This site on a TNase-like domain-containing protein posed a problem of mixed chemistry. Nonpolar valine, leucine, phenylalanine and proline side chains lay beside loops carrying aspartate, lysine and arginine. Covering such a surface shields nonpolar groups from water, but risks burying charges without partners.

Target sequence: MWLWIALLFAGWQGWEQVVQKTSSPEREATKVFEVILDAKWHPHRDNDGDSFHLEHGGKVHEFRLYFADCPEKKRHHLNGDRLAEQGRYFGGLSEAETVLVGQRGEAFTRELMSTQPFVVCTKWHKVYNSGRYYAFVIFPDDLDLSAKLVSAGLARIHTGGTTLPDGRDKKAYEQQLKQMEAEARNARRGAWGRL

Starting minibinder, 81 residues: MTEDEKILELKKEFRKAAKEKIKQMKKEGLDEYEFKVSSEIKVKAGGGIFALRIDKDYVYWVAYEKIDGEWWLTIYKVKKN

A model of the two together, with the target as the first chain:
Amino acid sequence: MWLWIALLFAGWQGWEQVVQKTSSPEREATKVFEVILDAKWHPHRDNDGDSFHLEHGGKVHEFRLYFADCPEKKRHHLNGDRLAEQGRYFGGLSEAETVLVGQRGEAFTRELMSTQPFVVCTKWHKVYNSGRYYAFVIFPDDLDLSAKLVSAGLARIHTGGTTLPDGRDKKAYEQQLKQMEAEARNARRGAWGRL
Amino acid sequence: MTEDEKILELKKEFRKAAKEKIKQMKKEGLDEYEFKVSSEIKVKAGGGIFALRIDKDYVYWVAYEKIDGEWWLTIYKVKKN
């Protein structure tokens, strides 16, 4: 009759054994993040270091990282002020150097998400005026993609964050990211070493 | 002890408990296994996720979630891409 009923029967025998052990009203929990376990990199010309398309469950969605902001990977006539702001952040990069940081950010993210296991944590909260959703990408070493980009000197810290999926406070996490950024700067990684 | 340090200690307890469940999962052929864990560690955190084990072909992820004062853990066995 309904596809929902058929899917429940096919998978529910194993699930019912686990659920029966945990049958309680307390399972009505205040889950803040949905976890996507099977996401894969979806090639797209608009992918960059902090915003990209992922394929999961036969669907494609575009995600935007919390906290991290990669420089623009392309120059066009309308983004000069943004590129200049990004270059100033990293200590006075030229426009061309800033674009190179953006291109390396894309390659860094693509390589990690094409070769490493990861999970996506999202509240399906839309980025203002776009079709993108905010997300964390978490790797098996318990670091998220935003932290990896900052540590590599490939992203600036952005104030558009949230409480983490593991419950860490936004401000405490921002301080951790600032510490990682200082380490990247001292080691002259990425943008901090002018590439 | 900071909140972050408490979360790290809590994850250690969760890793220990979840490792015992992998044998059960393998015996029963399960790709998911949900169970409760008691802990005396008090954190503000409501949940999280970490990798428990990485095999050649699979990753075992552990999602944890506080529901009505109790910790619920779910182990996901996920094929590597």
């Amino acid at each position: 009759m309904w596809l929902w009923i058929a899917l429940l029967f096919a998978g529910w025998q194993g699930w019912e054994q686990v659920v029966q052990k945990t049958s309680s009203p307390e399972r009505e929990a205040t889950k803040v993040f949905e976890v996507i376990l099977d996401a894969k990199w979806h090639p797209h010309r608009d992918n960059d270091g902090d915003s990209f398309h992922l394929e999961h469950g036969g669907k494609v969605h575009e995600f935007r990282l919390y906290f991290a902001d990669c420089p623009e990977k392309k120059r066009h006539h309308l983004n000069g002020d943004r590129l200049a702001e990004q270059g100033r952040y990293f200590g006075g990069l030229s426009e061309a150097e800033t674009v190179l940081v953006g291109q390396r950010g894309e390659a860094f993210t693509r390589e990690l998400m094409s070769t490493q296991p990861f999970v996506v944590c999202t509240k399906w909260h839309k980025v203002y005026n776009s079709g993108r959703y905010y997300a964390f990408v978490i790797f098996p070493d318990d670091l998220d993609l935003s932290a990896k980009l900052v540590s590599a000197g490939l992203a600036r810290i952005h104030t558009g964050g949230t409480t983490l999926p593991d419950g860490r406070d936004k401000k405490a996490y921002e301080q951790q990211l600032k510490q990682m950024e200082a380490e990247a700067r001292n080691a002259r990684r990425g943008a901090w070493g002018r590439l | 002890m900071t909140e972050d340090e408490k979360i790290l200690e809590l994850k250690k307890e969760f890793r220990k408990a979840a490792k015992e469940k992998i044998k059960q999962m393998k015996k029963e052929g399960l790709d998911e296994y949900e169970f409760k864990v008691s802990s005396e560690i008090k954190v503000k955190a409501g949940g999280g996720i970490f990798a428990l084990r990485i095999d050649k072909d699979y990753v075992y992820w552990v999602a944890y979630e506080k529901i009505d004062g109790e910790w619920w853990l779910t182990i996901y066995k996920v094929k590597k891409n």

All structures were computed, and each change in binding reflected a structure prediction model's assessment of the interface, not a measurement.

## Variant 1: Y76K

In the starting binder, Tyr76 on strand 4 rested against target Leu37. Y76K was predicted to improve binding and became the working design. Lys76 only grazed Leu37, and the binder shifted: its Ile7 and Arg53 met target Arg168 and Pro140, while its Ile54 and Ile67 left target Pro140 and Arg27. The gain may have come from this repositioning, since the lysine's own contact did not explain it.

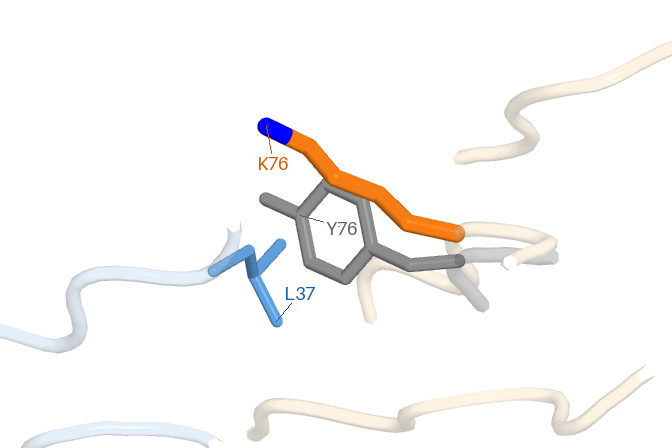
Y76K beside target Leu37, with the old side chain in gray, the new one in orange and the target in blue. In every panel, a dashed line is a polar contact in that particular model; the text counts only contacts that most of the models share.

## Variant 2: F50K/K76W

Binder Phe50 on strand 2 lightly touched target Asp142, as Lys76 did target Leu37. With F50K/K76W, the modelled interaction got far weaker. No reliable pose emerged, so contacts could not show whether the lost ring, the relocated charge or the bulky tryptophan was responsible.

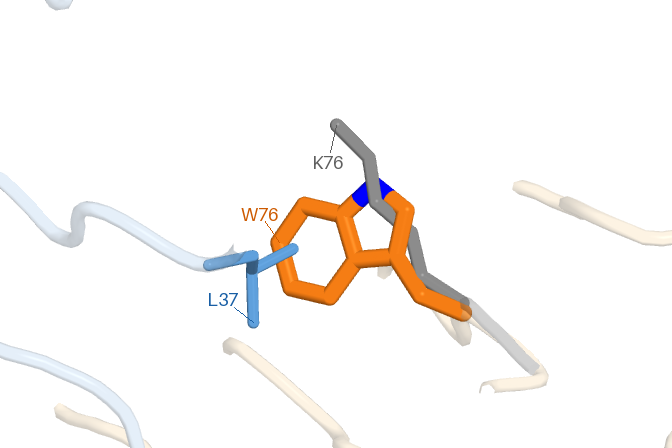
K76W overlaid on the earlier pose, near target Leu37.

## Variant 3: W61M/K80F

Binder Trp61 on strand 3 lay against target Leu37, Phe118, Val119, Phe139 and Pro140, while the binder's loop residue Lys80 brushed target Pro117. W61M/K80F scored far below the working design and could not be placed with confidence. A flexible methionine probably could not cover the nonpolar patch as the broad indole ring had, although K80F may have contributed.

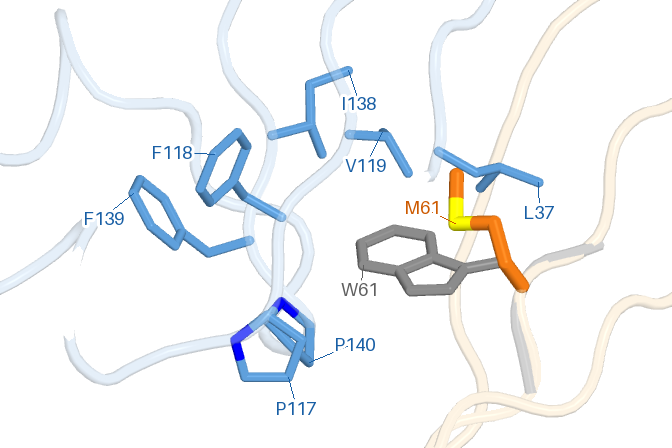
W61M overlaid on the earlier pose, among target Leu37, Phe118, Val119, Phe139 and Pro140.

## Variant 4: A45V

Ala45, in a binder loop, made glancing contact with target Asp166 and Gly167. A45V alone was predicted to impair binding severely, and left the pose uncertain. The branched valine may have crowded the target loop or disfavored the binder's own turn.

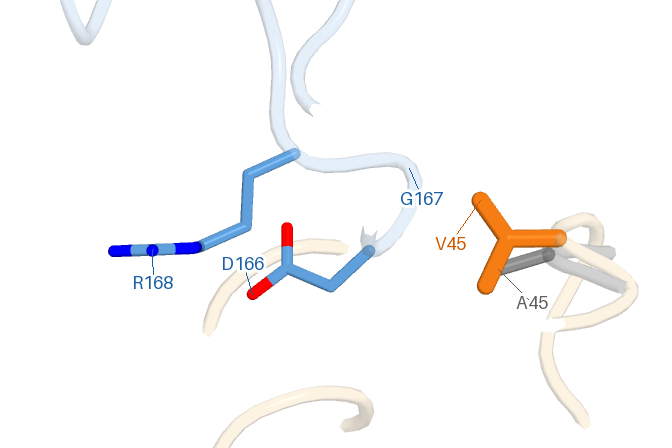
A45V overlaid on the earlier pose, beside target Asp166, Gly167 and Arg168.

## Variant 5: G47K/V59K

Binder Gly47 on strand 2 skimmed target Pro165, Asp166 and Gly167, and Val59 on strand 3 leaned on target Pro140. G47K/V59K was predicted to be very harmful. There was no dependable pose to inspect, but putting a charge in the valine's nonpolar contact was a plausible cost.

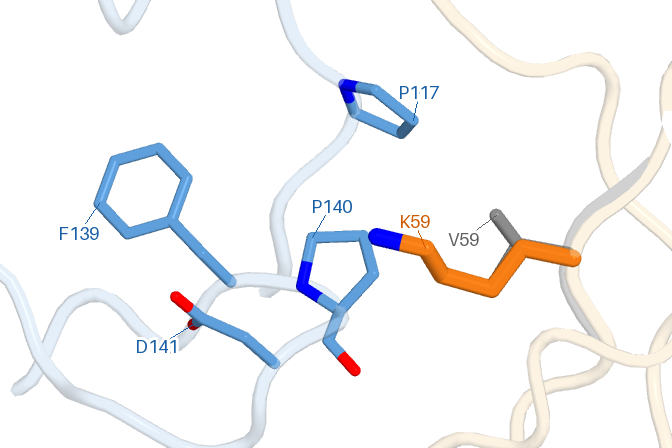
V59K overlaid on the earlier pose, near target Pro117, Phe139, Pro140 and Asp141.

## Variant 6: K11I/K76E

Lys11 on binder helix 1 formed a salt bridge with target Asp166, close to the like charge of target Arg168. Binder Lys76 still grazed target Leu37. K11I/K76E made the modelled interaction much weaker, with no trustworthy placement. Isoleucine could not keep the salt bridge, and both replacements made the binder more negative, which may have suited the target's aspartates poorly.

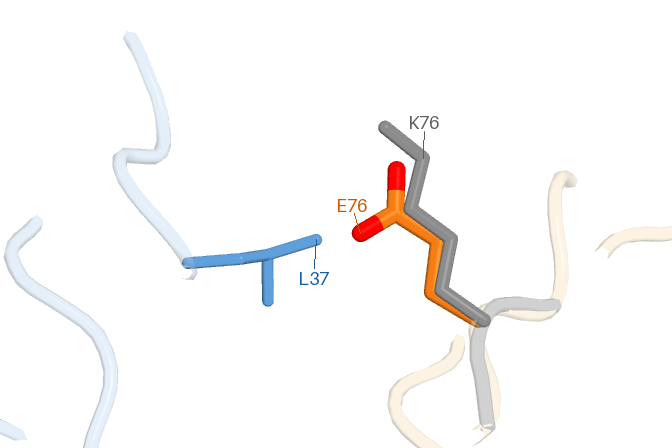
K76E overlaid on the earlier pose, next to target Leu37.

## Variant 7: A63L/W72V

Neither Ala63 on binder strand 3 nor Trp72 on strand 4 had a consistent target contact. A63L/W72V scored above the working design, and both replacements were carried forward. In the shifted pose, Leu63 reached target Val35, while Val72 had no regular partner. The longer leucine probably extended the nonpolar contact beside binder Trp61, though its effect was not isolated.

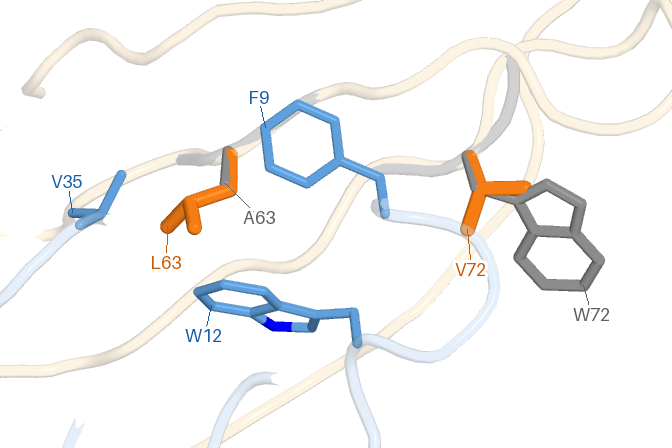
A63L and W72V, with target Phe9, Trp12 and Val35.

## Variant 8: E34F/I67V

Binder Glu34 on strand 1 and Ile67 on strand 3 both lacked steady partners on the target. The modelled interaction got weaker with E34F/I67V, and the pair was dropped. The pose moved, and Phe34 brushed target Gln17, Val18 and Val19, while Val67 gained no contact. Trading a well-solvated carboxylate for a ring with so little to rest on may have been unfavorable.

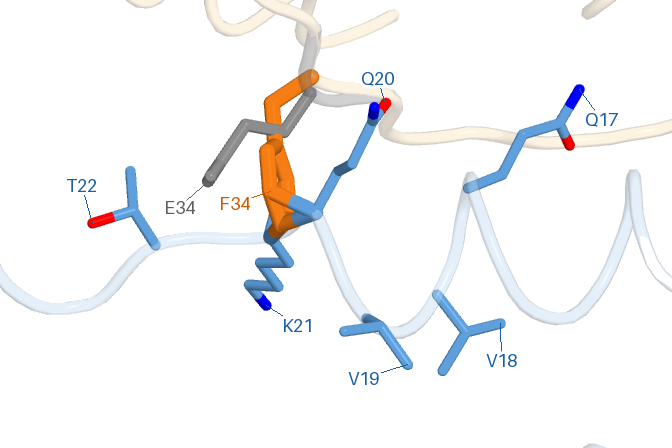
E34F near the target stretch from Gln17 to Thr22.

## Variant 9: D4K/G46I

Asp4 on binder helix 1 lay against target Arg168 and hydrogen-bonded to the backbone of target Asp169. Gly46, in a binder loop, had no lasting contact. D4K/G46I was predicted to impair binding greatly. Lys4 kept neither interaction, and Ile46 only grazed target Asp166. As the pose shifted, binder Ile7 left target Asp166 and Arg168, and binder Lys11 lost its salt bridge. Repulsion between Lys4 and Arg168 could have displaced the helix, although losing the flexible glycine might also have mattered.

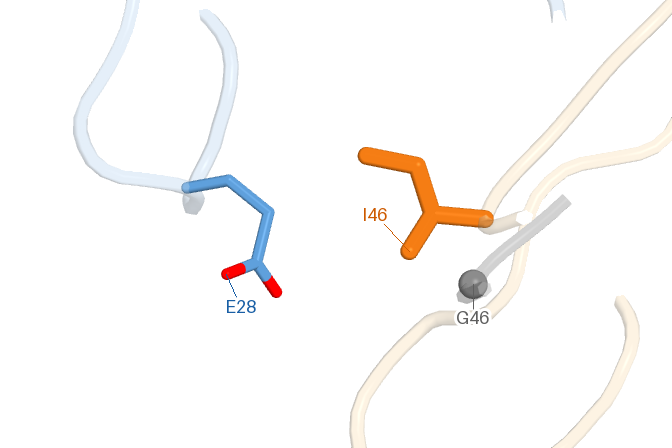
G46I, with target Glu28.

## Variant 10: A51H/W61M

Binder Ala51 on strand 2 sat against target Pro140, part of the patch that binder Trp61 covered. A51H/W61M scored far below the working design, and its pose was unresolved. This second poor result with Met61 pointed toward loss of the indole, though histidine may also have been too large for the alanine's place.

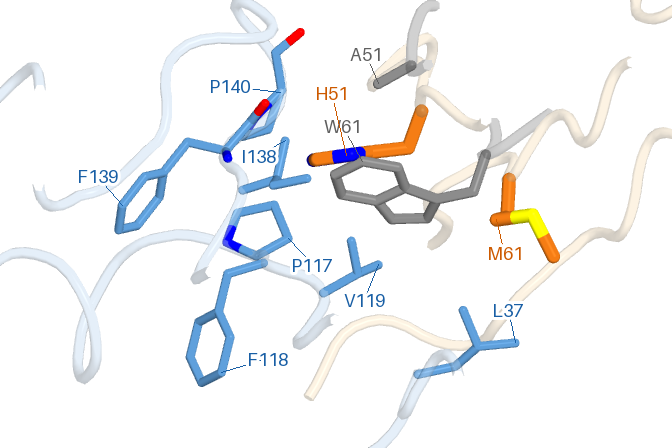
W61M and A51H, with target Leu37, Pro117 to Val119 and Ile138 to Pro140.

## Variant 11: L8Y/R15S

On binder helix 1, Leu8 lightly touched target Arg168 and Arg15 formed a salt bridge with target Asp142. L8Y/R15S was predicted to be harmful. The binder moved, and neither new side chain held a target contact. Serine is short and uncharged, so the lost ion pair was a likely cause, with the tyrosine's share unknown.

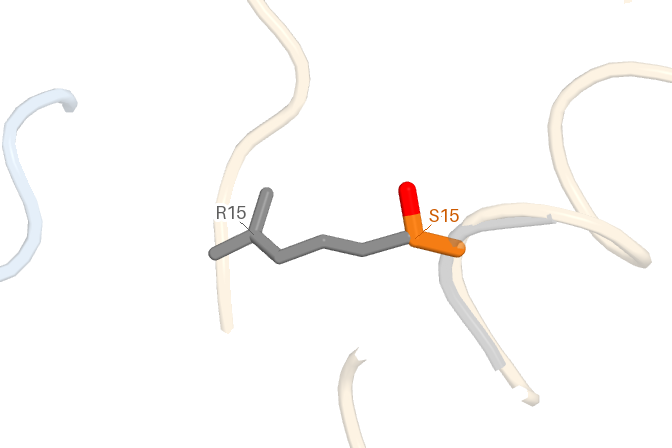
R15S, with no target residue near enough to be drawn.

## Variant 12: G47Q/I67E

Binder Gly47 skimmed target Pro165 and Asp166, while Ile67 had no regular partner. With G47Q/I67E, the modelled interaction got stronger, and this became the working design. In the adjusted pose, Gln47 lay against target Lys31 and Phe33 and hydrogen-bonded to the backbone of target Val32 and Phe33. Binder Glu65 also met Lys31, but Glu67 made no steady contact. The glutamine's reach probably added interface that glycine could not, though the new charge at position 67 may have helped indirectly.

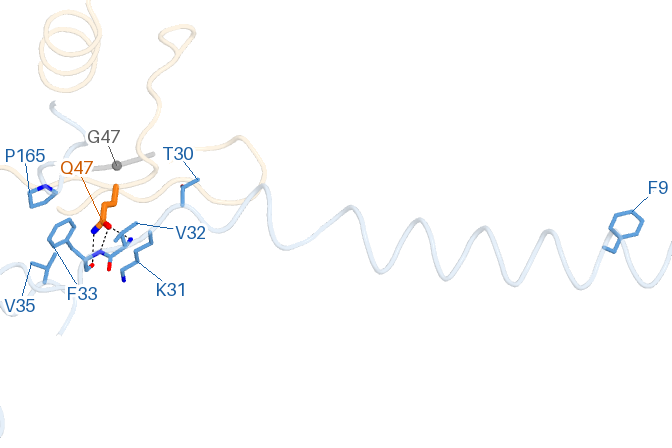
G47Q beside target Lys31, Val32, Phe33 and Pro165.

## Variant 13: Q47E/I54E

Binder Gln47 engaged target Lys31 to Phe33, and Ile54 on strand 2 rested on target Pro140. Q47E/I54E scored below the working design. Glu47 kept the backbone hydrogen bonds but packed against target Lys31 and Val32, and Glu54 lost Pro140. The shift brought binder Arg53 and Val59 onto Pro140 and gave binder Ala51 a backbone hydrogen bond to target Asp142, while binder Lys11 and Leu63 lost their packing with target Asp166 and Leu37. The cost of removing water from new carboxylates may have outweighed the gains.

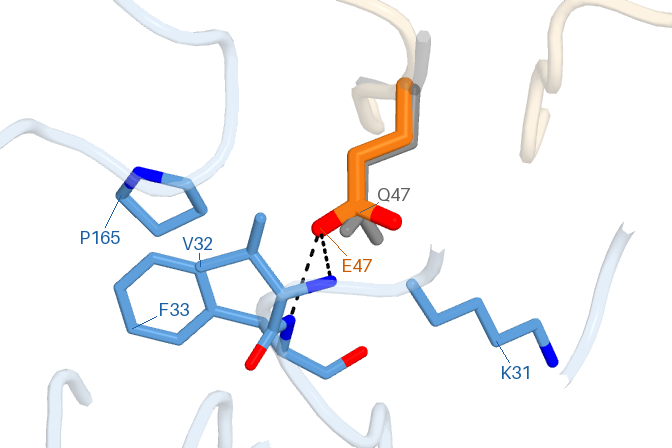
Q47E, with target Lys31, Val32, Phe33 and Pro165.

## Variant 14: A17V/Q47M

Ala17 on binder helix 1 had no consistent target contact, whereas Gln47 both packed and hydrogen-bonded along target Lys31 to Phe33. A17V/Q47M was predicted to be harmless but no real improvement, so it was not kept. Val17 found no partner, and Met47 lay against target Lys31, Phe33 and Pro165 without the glutamine's hydrogen bonds. The backbones of binder Gly46 and Ala51 bonded to target Thr30 and Asp142, binder Arg53 took over from Ile54 at target Pro140, and binder Leu63 left target Leu37. The new contacts apparently offset the lost ones.

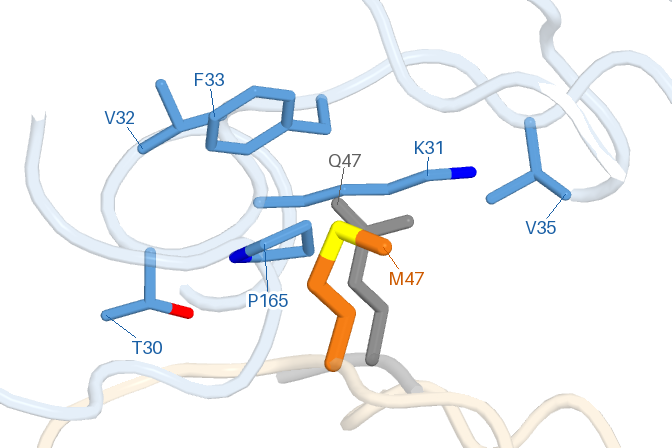
Q47M among target Thr30 to Phe33, Val35 and Pro165.

## Variant 15: W61S

Binder Trp61 spanned target Leu37, Pro117, Phe118, Val119, Phe139 and Pro140. W61S alone made the modelled interaction far weaker. Ser61 merely brushed Leu37, and in the altered pose binder Gln47 lost target Lys31 and both backbone hydrogen bonds. New contacts from binder Leu8, Ile49 and Arg53 to target Arg168, Val35 and Pro140 did not compensate. The indole thus seemed both to cover the patch and to hold the binder in position.

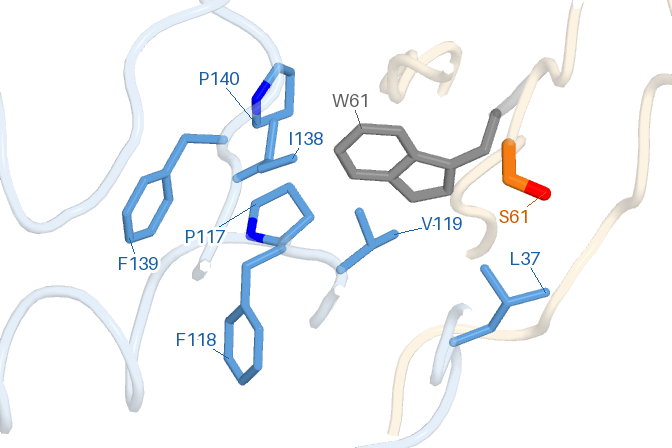
W61S facing target Leu37, Pro117, Phe118, Val119, Phe139 and Pro140.

## What the predictions favored

The best design was variant 12, carrying G47Q/A63L/I67E/W72V/Y76K. It scored far above the start, and its interface was predicted with confidence.

Final sequence: MTEDEKILELKKEFRKAAKEKIKQMKKEGLDEYEFKVSSEIKVKAGQGIFALRIDKDYVYWVLYEKEDGEWVLTIKKVKKN

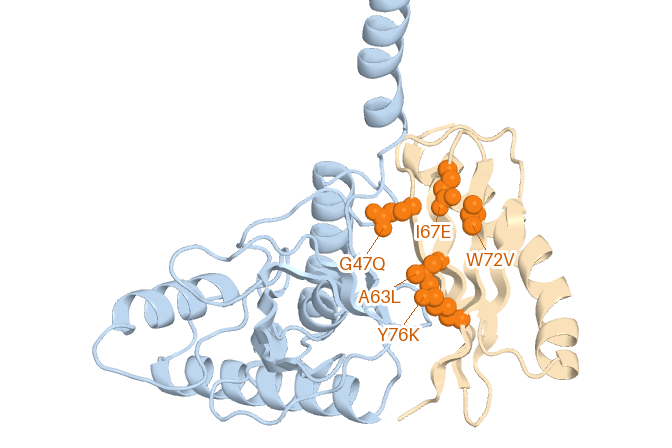
The final complex, with the target in pale blue, the binder in pale orange and side chains that differ from the start as orange spheres.

The predictions favored a broad aromatic side chain at binder position 61, covering the target's nonpolar patch. Around it, binder Ile49, Ala51, Ile54, Val59, Leu63 and Val78 supplied aliphatic contacts, and lysine was preferred to tyrosine at position 76. At position 47, a long neutral side chain, glutamine or methionine, suited target Lys31 and Phe33. Complementary charges completed the interface, with binder Asp4, Lys11, Arg15 and Glu65 meeting target Arg168, Asp166, Asp142 and Lys31, respectively.

The clearest things to avoid were shrinking binder Trp61 and putting valine in place of Ala45. Paired replacements also argued, less directly, against removing or reversing the helix's matched charges, and against putting charges at binder positions 47, 54 and 59.